Reshaping a nanobody against a YdhG-like protein

The surface this nanobody covers is built mostly from helices. Small alanine and threonine side chains line its middle, with a hydrophobic patch to one side and charged residues around the rim. It belongs to a YdhG-like domain-containing protein from Actinomycetota, and the sequence shown may be just one domain of that protein. Every structure and verdict here comes from computed models of the interface, and none has been checked by experiment.

Target sequence: MDCTMTDDPFSAFLTKVRDDAEATVTALDATIRQATELDRAIKWGKLTYAVNGDFHHWICATSVSKTTVTVTFHFGGLLADPDHAFRQGSSAFLRMLDFTTPESIDADLVSRMVTAAVERLDYFTAHWKEISSGAMAPSAP

Starting nanobody: QVQLQESGGGLVQPGGSLRLSCAASGTIASMFLLGWYRQAPGKERELVASIFNNGLTVYAESVEGRFTISRDNVKNTLYLQMNSLKPEDTAMYYCRDMMSRSWGQGTQVTVSS

Predicted complex (target, then binder):
């Protein structure tokens, strides 16, 4: 409804977050969009990133708590994570990376996860039921 | 504390261009993340562009494709090139060291016919 009130989802999101999280959110935005020019929107109170405006199959989203800035990957459970960097969320596929400062951001890690999520999006959306049931391979470990 | 001074604002016709400058008292090469913010009357201050020490940039949707942020570490200066200006870009523009959260004093940009 309010696209006309928030023509600029990035700026609108930053207005809402604590002042000491702005630099971290901005650093994550640059890192997330470095590989691919993802669209941004505020969905569910989060700065949400999607390919070609497809927020139904969003790639990742940034949220800010009292102590951390978190990037949540929609299909994170289907991505290879050999170093066990993800924190598991409450659903089968949601995975999180937590940051407290811009200097703490592992930019190579974030970029690799975003790139993998974008490259595999069509495969995930076409086959996630078969992957969850074990009928098709998930990400290569 | 880093001290920042903006310049280059002014009155411009819609569709015109301006280039803002921000001089820093310290070496900006060591400043990890610098940004330009703007504040229109009655509105909250908002980030419009930022640039990392490695040259990577972030833009707000409303200015992407029209504004270009850059930094000259030799001259210790942050720039904002503003093209295709619209009346909606009318605001006080501020530069900021986003790590120390230090602000400049601002420079006015007015876009009107």

Residues are numbered sequentially along each chain, without an antibody numbering scheme. In the starting model, the nanobody's three binding loops, CDR1 to CDR3, meet the target between D19 and Q34 and at P102, while its framework reaches target residues including D8, F10 and L14. Each step mutates the current lead, meaning the best design so far, and is compared with it.

What happens with Y59D, in the nanobody's CDR2? The predicted effect is strongly negative. Y59 hydrogen bonds to the target's R40 through its backbone, and with aspartate the model finds no convincing way to dock the nanobody. Aspartate has the same backbone atoms, so the trouble may lie in trading a large ring for a small, charged group.

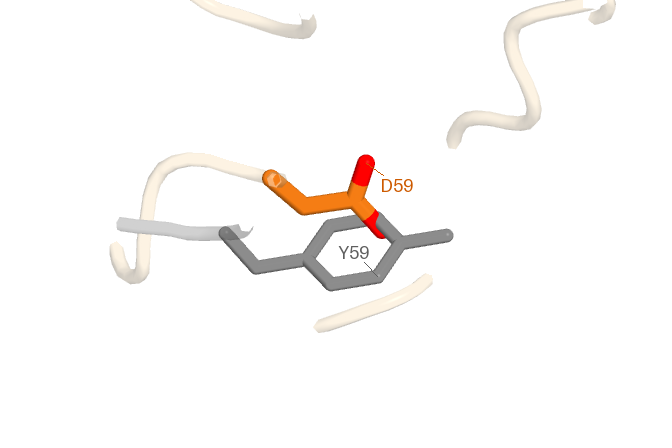
Y59D, with the old side chain in gray and the new one in orange; target residues are blue in these close-ups, though none is near enough to appear here. In every panel, a dashed line is a polar contact in that particular model; some don't hold up in repeat predictions, and the text doesn't count them.

How does M98V fare in CDR3? It is predicted to be very damaging. The methionine rests against the target's A23 and T26, whereas the valine variant has no reliable bound position. A long, flexible side chain can drape over small helix residues, and short, branched valine probably cannot fill the same space.

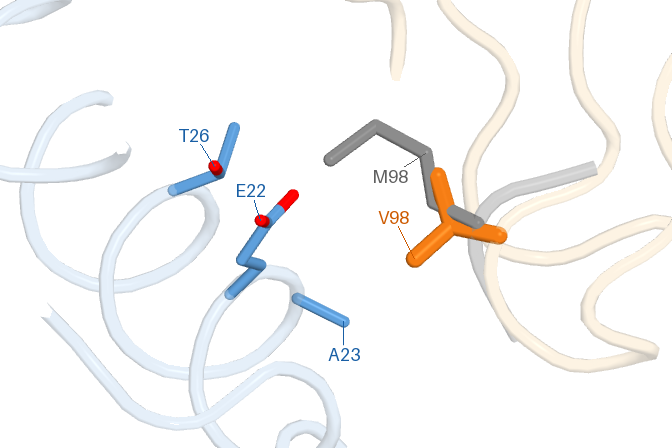
M98V, laid onto the earlier design's pose, with target residues E22, A23 and T26.

What about the CDR2 pair S50Y/Y59R? Predicted binding is far weaker. Beforehand, S50 only grazes the target's T26 and Y59 makes its backbone bond to R40; afterwards, no dependable complex emerges. Tyrosine might crowd the helix, or arginine might be a poor substitute for the ring at 59, but the two effects cannot be separated.

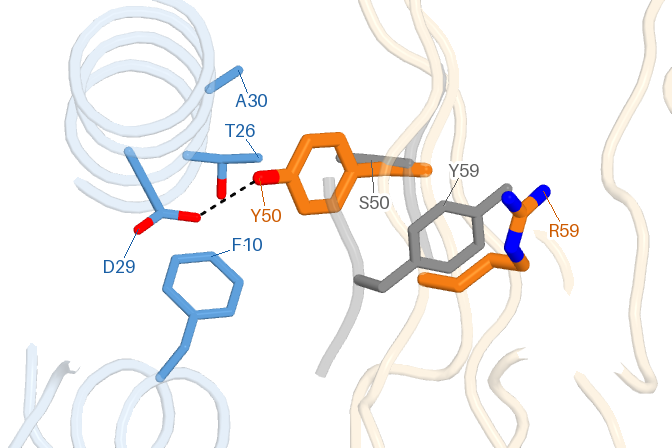
S50Y/Y59R, with target residues F10, T26, D29 and A30.

Does V58I, also in CDR2, make a difference? It is predicted to weaken binding sharply. V58 nestles among the target's F10, T26 and A30, and the isoleucine variant cannot be placed with confidence. Isoleucine is only one carbon larger, which suggests that this spot has little room to spare. The starting design remains the current lead.

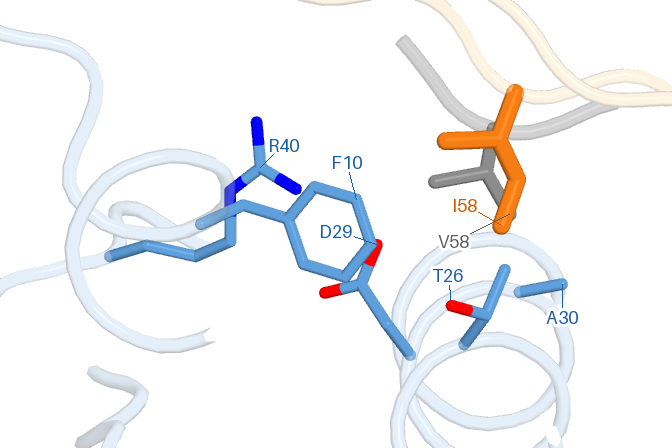
V58I, with target residues F10, T26, D29, A30 and R40.

How does the nanobody respond to Y59W? The predicted effect is positive, and this variant becomes the current lead. Tryptophan makes the same backbone hydrogen bond to the target's R40 as tyrosine, so the contacts do not explain the gain. One possibility is that the larger ring helps hold this stretch of the nanobody in a suitable shape.

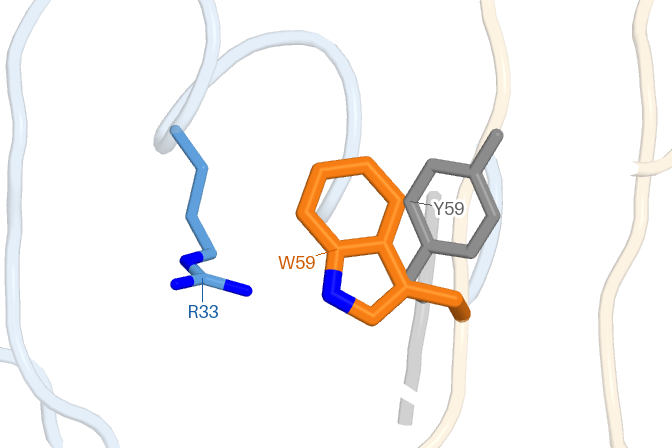
Y59W, beside the target's R33.

And W59F, which puts a different aromatic ring there? It is inferior by the score, so W59 stays. The backbone bond to the target's R40 again survives, leaving no obvious explanation at the interface. Tryptophan outranks both smaller aromatics, consistent with ring size mattering at this position.

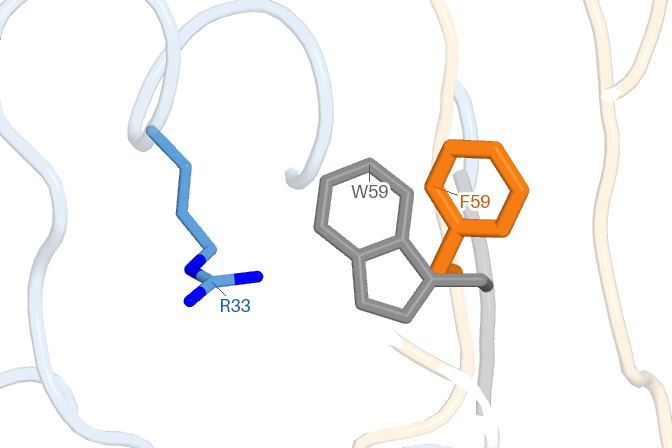
W59F, beside the target's R33.

What comes of F52L/L56Y, both in CDR2? The pair is predicted to be advantageous and joins W59 in the current lead. At 52, phenylalanine lies against the target's A27 and A30, while leucine keeps only A27. At 56, leucine touches Q34 in the preceding model, and tyrosine spreads across A30, T31 and Q34.

Elsewhere, the nanobody's F32 and M99 pick up the target's E103 and V58 reaches D29, while some framework contacts with D8 and T15 disappear. Moving bulk from 52 to 56 may let the loop sit better on the helix, but this step alone cannot say which mutation matters.

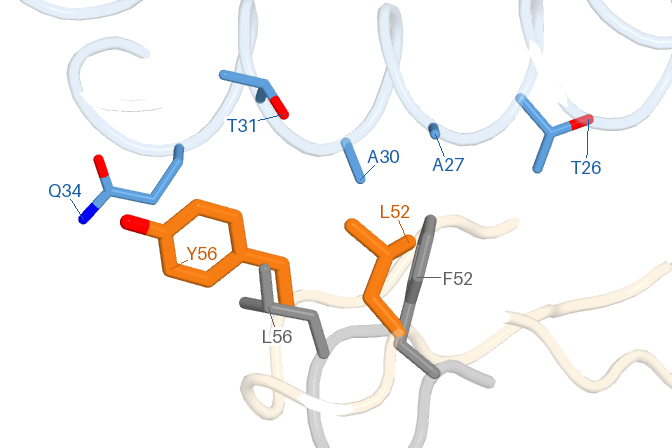
F52L/L56Y, with target residues T26, A27, A30, T31 and Q34.

What does Y56L do, restoring the original residue while keeping L52? It is predicted to be tolerated, with about the same result, and the current lead keeps Y56. Leucine covers the target's A30 and Q34 but misses T31, and the nanobody's R101 gains a salt bridge to D19. Since tyrosine can go at no clear cost, the previous gain probably owes more to F52L.

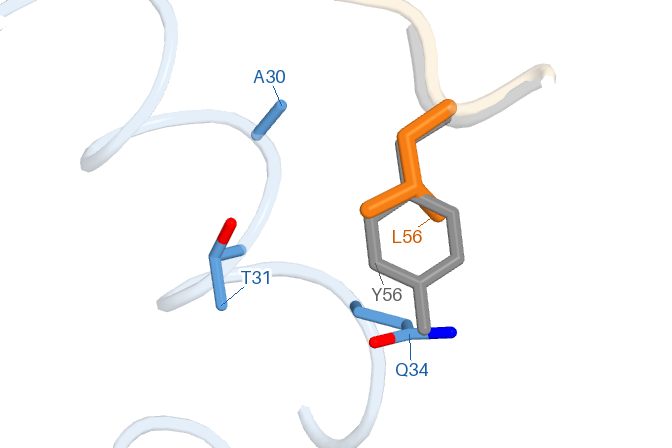
Y56L, with target residues A30, T31 and Q34.

Where does Y56R/W59Y leave the design? Predicted binding is weaker. Arginine at 56 retains the target's Q34 but gives up A30 and T31, and tyrosine at 59 keeps the backbone bond to R40. New salt bridges, from the nanobody's E64 to R33 and from its R96 and R101 to D19, do not compensate. Arginine may suit the small helix residues poorly, but undoing the earlier tryptophan gain could also account for the loss.

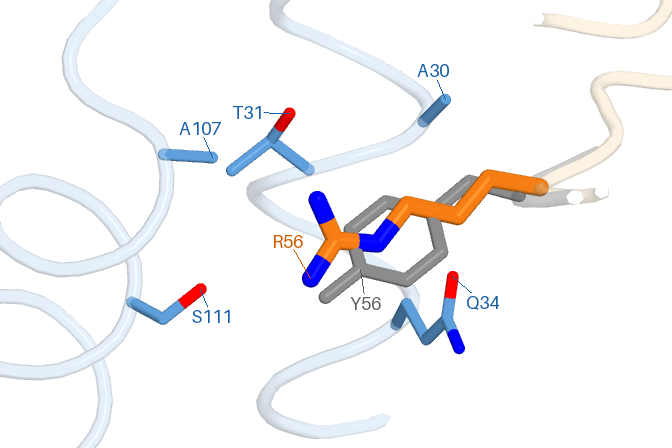
The Y56R mutation of this pair, with target residues A30, T31, Q34, A107 and S111.

How does L33R play out in CDR1? It is predicted to be severely damaging. L33 sits against the target's A23 and T26, and with arginine the model no longer settles on a binding arrangement. The likely problem is a long, charged side chain pressed onto a patch that has no charge of its own to answer it.

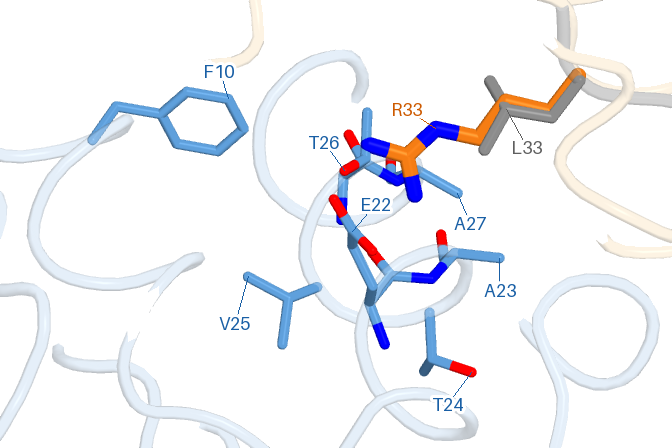
L33R, laid onto the earlier design's pose, with target residues F10 and E22 through A27.

What if the mutation there is L33F? This is predicted to weaken binding, and L33 stays. Phenylalanine keeps the target's A23 and T26 and adds A27 and P102. However, the nanobody's F32 loses its hold on P102, and M99 loses E103. The ring seems to win its extra contacts at its neighbors' expense, so touching more of the target need not mean fitting it better.

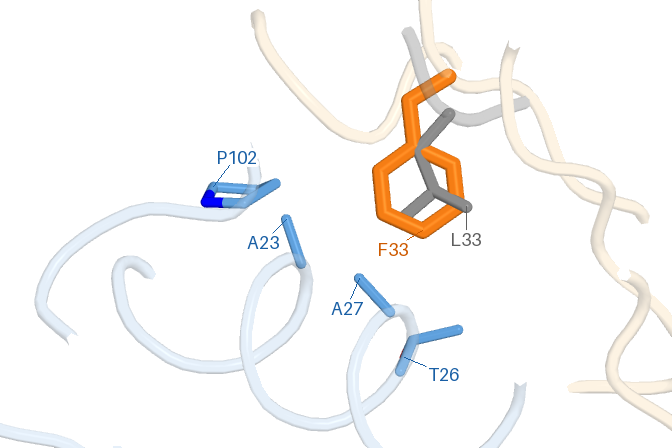
L33F, with target residues A23, T26, A27 and P102.

Back in CDR2, what is the effect of V58S? The variant is superior by the score and becomes the current lead. Valine lies against the target's F10, T26, D29 and A30. Serine keeps F10 and A30, lets go of T26, and forms a hydrogen bond with D29. Together with the isoleucine result, this points to a tight spot where a small hydroxyl beside an aspartate serves better than added hydrocarbon.

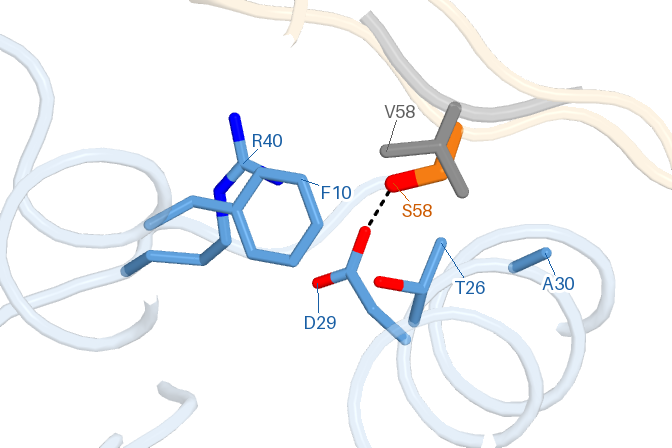
V58S, with target residues F10, T26, D29, A30 and R40.

What follows from R96K in CDR3? The predicted effect is neutral, and R96 is retained. Arginine forms a salt bridge with the target's E22, whereas lysine makes no lasting contact with the target. Nearby packing shifts too, with the nanobody's L47 gaining T26 and M98 losing A23. The salt bridge appears dispensable, at least while the position stays positively charged.

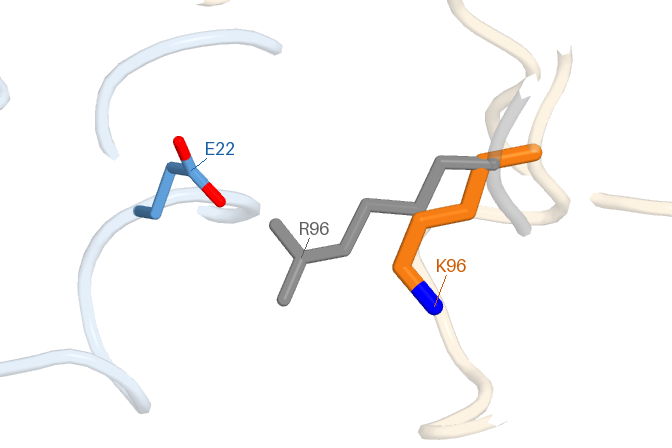
R96K, with the target's E22.

How does the combination Y56I/W59Y compare? Its predicted effect is heavily negative. Isoleucine touches the target's A30 and Q34 but not T31, tyrosine preserves the backbone bond to R40, and the nanobody's S58 slips off F10. Leucine at 56 reaches the same target residues without penalty, so losing T31 is an unlikely explanation. Isoleucine's branching close to the backbone, the removal of tryptophan, or both could be responsible.

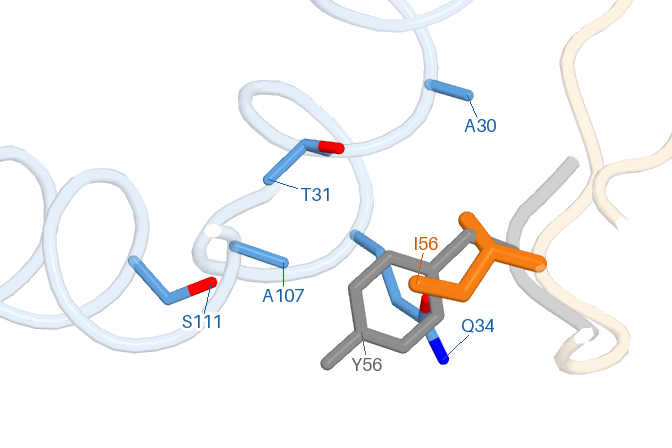
The Y56I mutation of this pair, with target residues A30, T31, Q34, A107 and S111.

What does M98V/R101L do in CDR3? Predicted binding is much weaker, and neither mutation is kept. Methionine spans the target's E22, A23 and T26, while valine falls short of T26. R101 only brushes D19 and D20, and leucine finds no stable partner. Further away, the nanobody's F32 loses E103 and E61 loses its backbone bond to D8. M98V is also very damaging alone in the starting design, making it the likelier cause, though R101L is never tested separately.

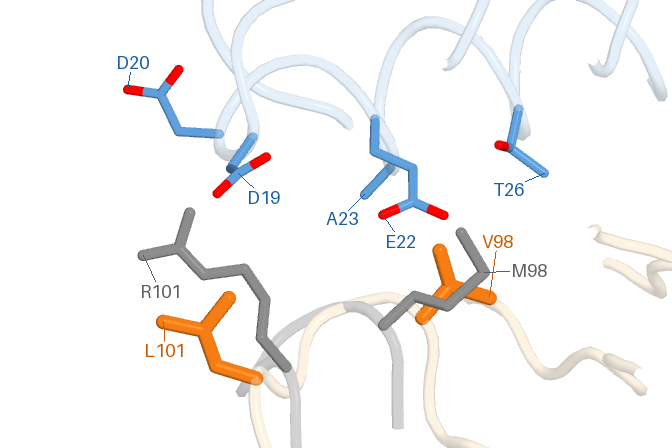
M98V/R101L, with target residues D19, D20, E22, A23 and T26.

The best design overall carries F52L/L56Y/V58S/Y59W, all in CDR2. Its predicted binding is far stronger than that of the starting nanobody, and its interface is modelled with confidence.

Final nanobody: QVQLQESGGGLVQPGGSLRLSCAASGTIASMFLLGWYRQAPGKERELVASILNNGYTSWAESVEGRFTISRDNVKNTLYLQMNSLKPEDTAMYYCRDMMSRSWGQGTQVTVSS

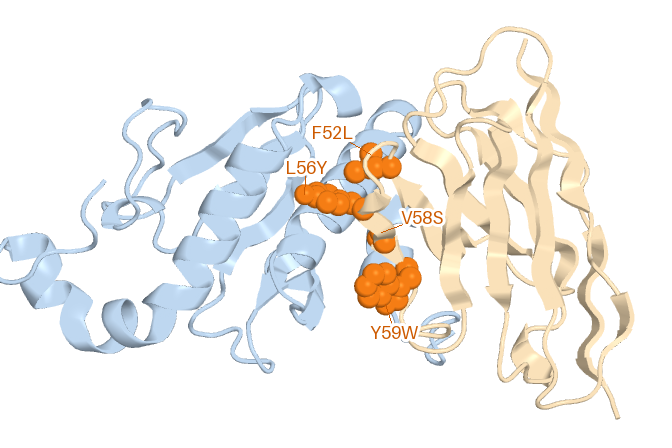
The final complex, with the target in pale blue, the nanobody in pale orange and the side chains that differ from the start as orange spheres.

The predictions favor a binder that fits closely along the target's helix from E22 to Q34. Over A23 and T26, that means leucine at nanobody position 33 and a long, flexible methionine at 98. Further along, the models prefer leucine to phenylalanine at 52 against A27, accept tyrosine or leucine at 56 over A30 and Q34, and favor a small serine at 58 that can hydrogen bond to D29. Tryptophan is the best residue tried at 59, although its contact with R40 runs through the backbone.

Around this core, the nanobody's L47 covers the target's F10 and L14, F32 and M99 rest on P102, Y37 hydrogen bonds to E22, and E61 pairs with R40. These positions are never mutated, so their preferences are unknown. The predictions argue against arginine or phenylalanine at 33, extra bulk at 58, valine at 98 and aspartate or phenylalanine at 59. They also give little reason to chase salt bridges at the rim, where gains and losses appear to count for less than well-sized side chains along the helix.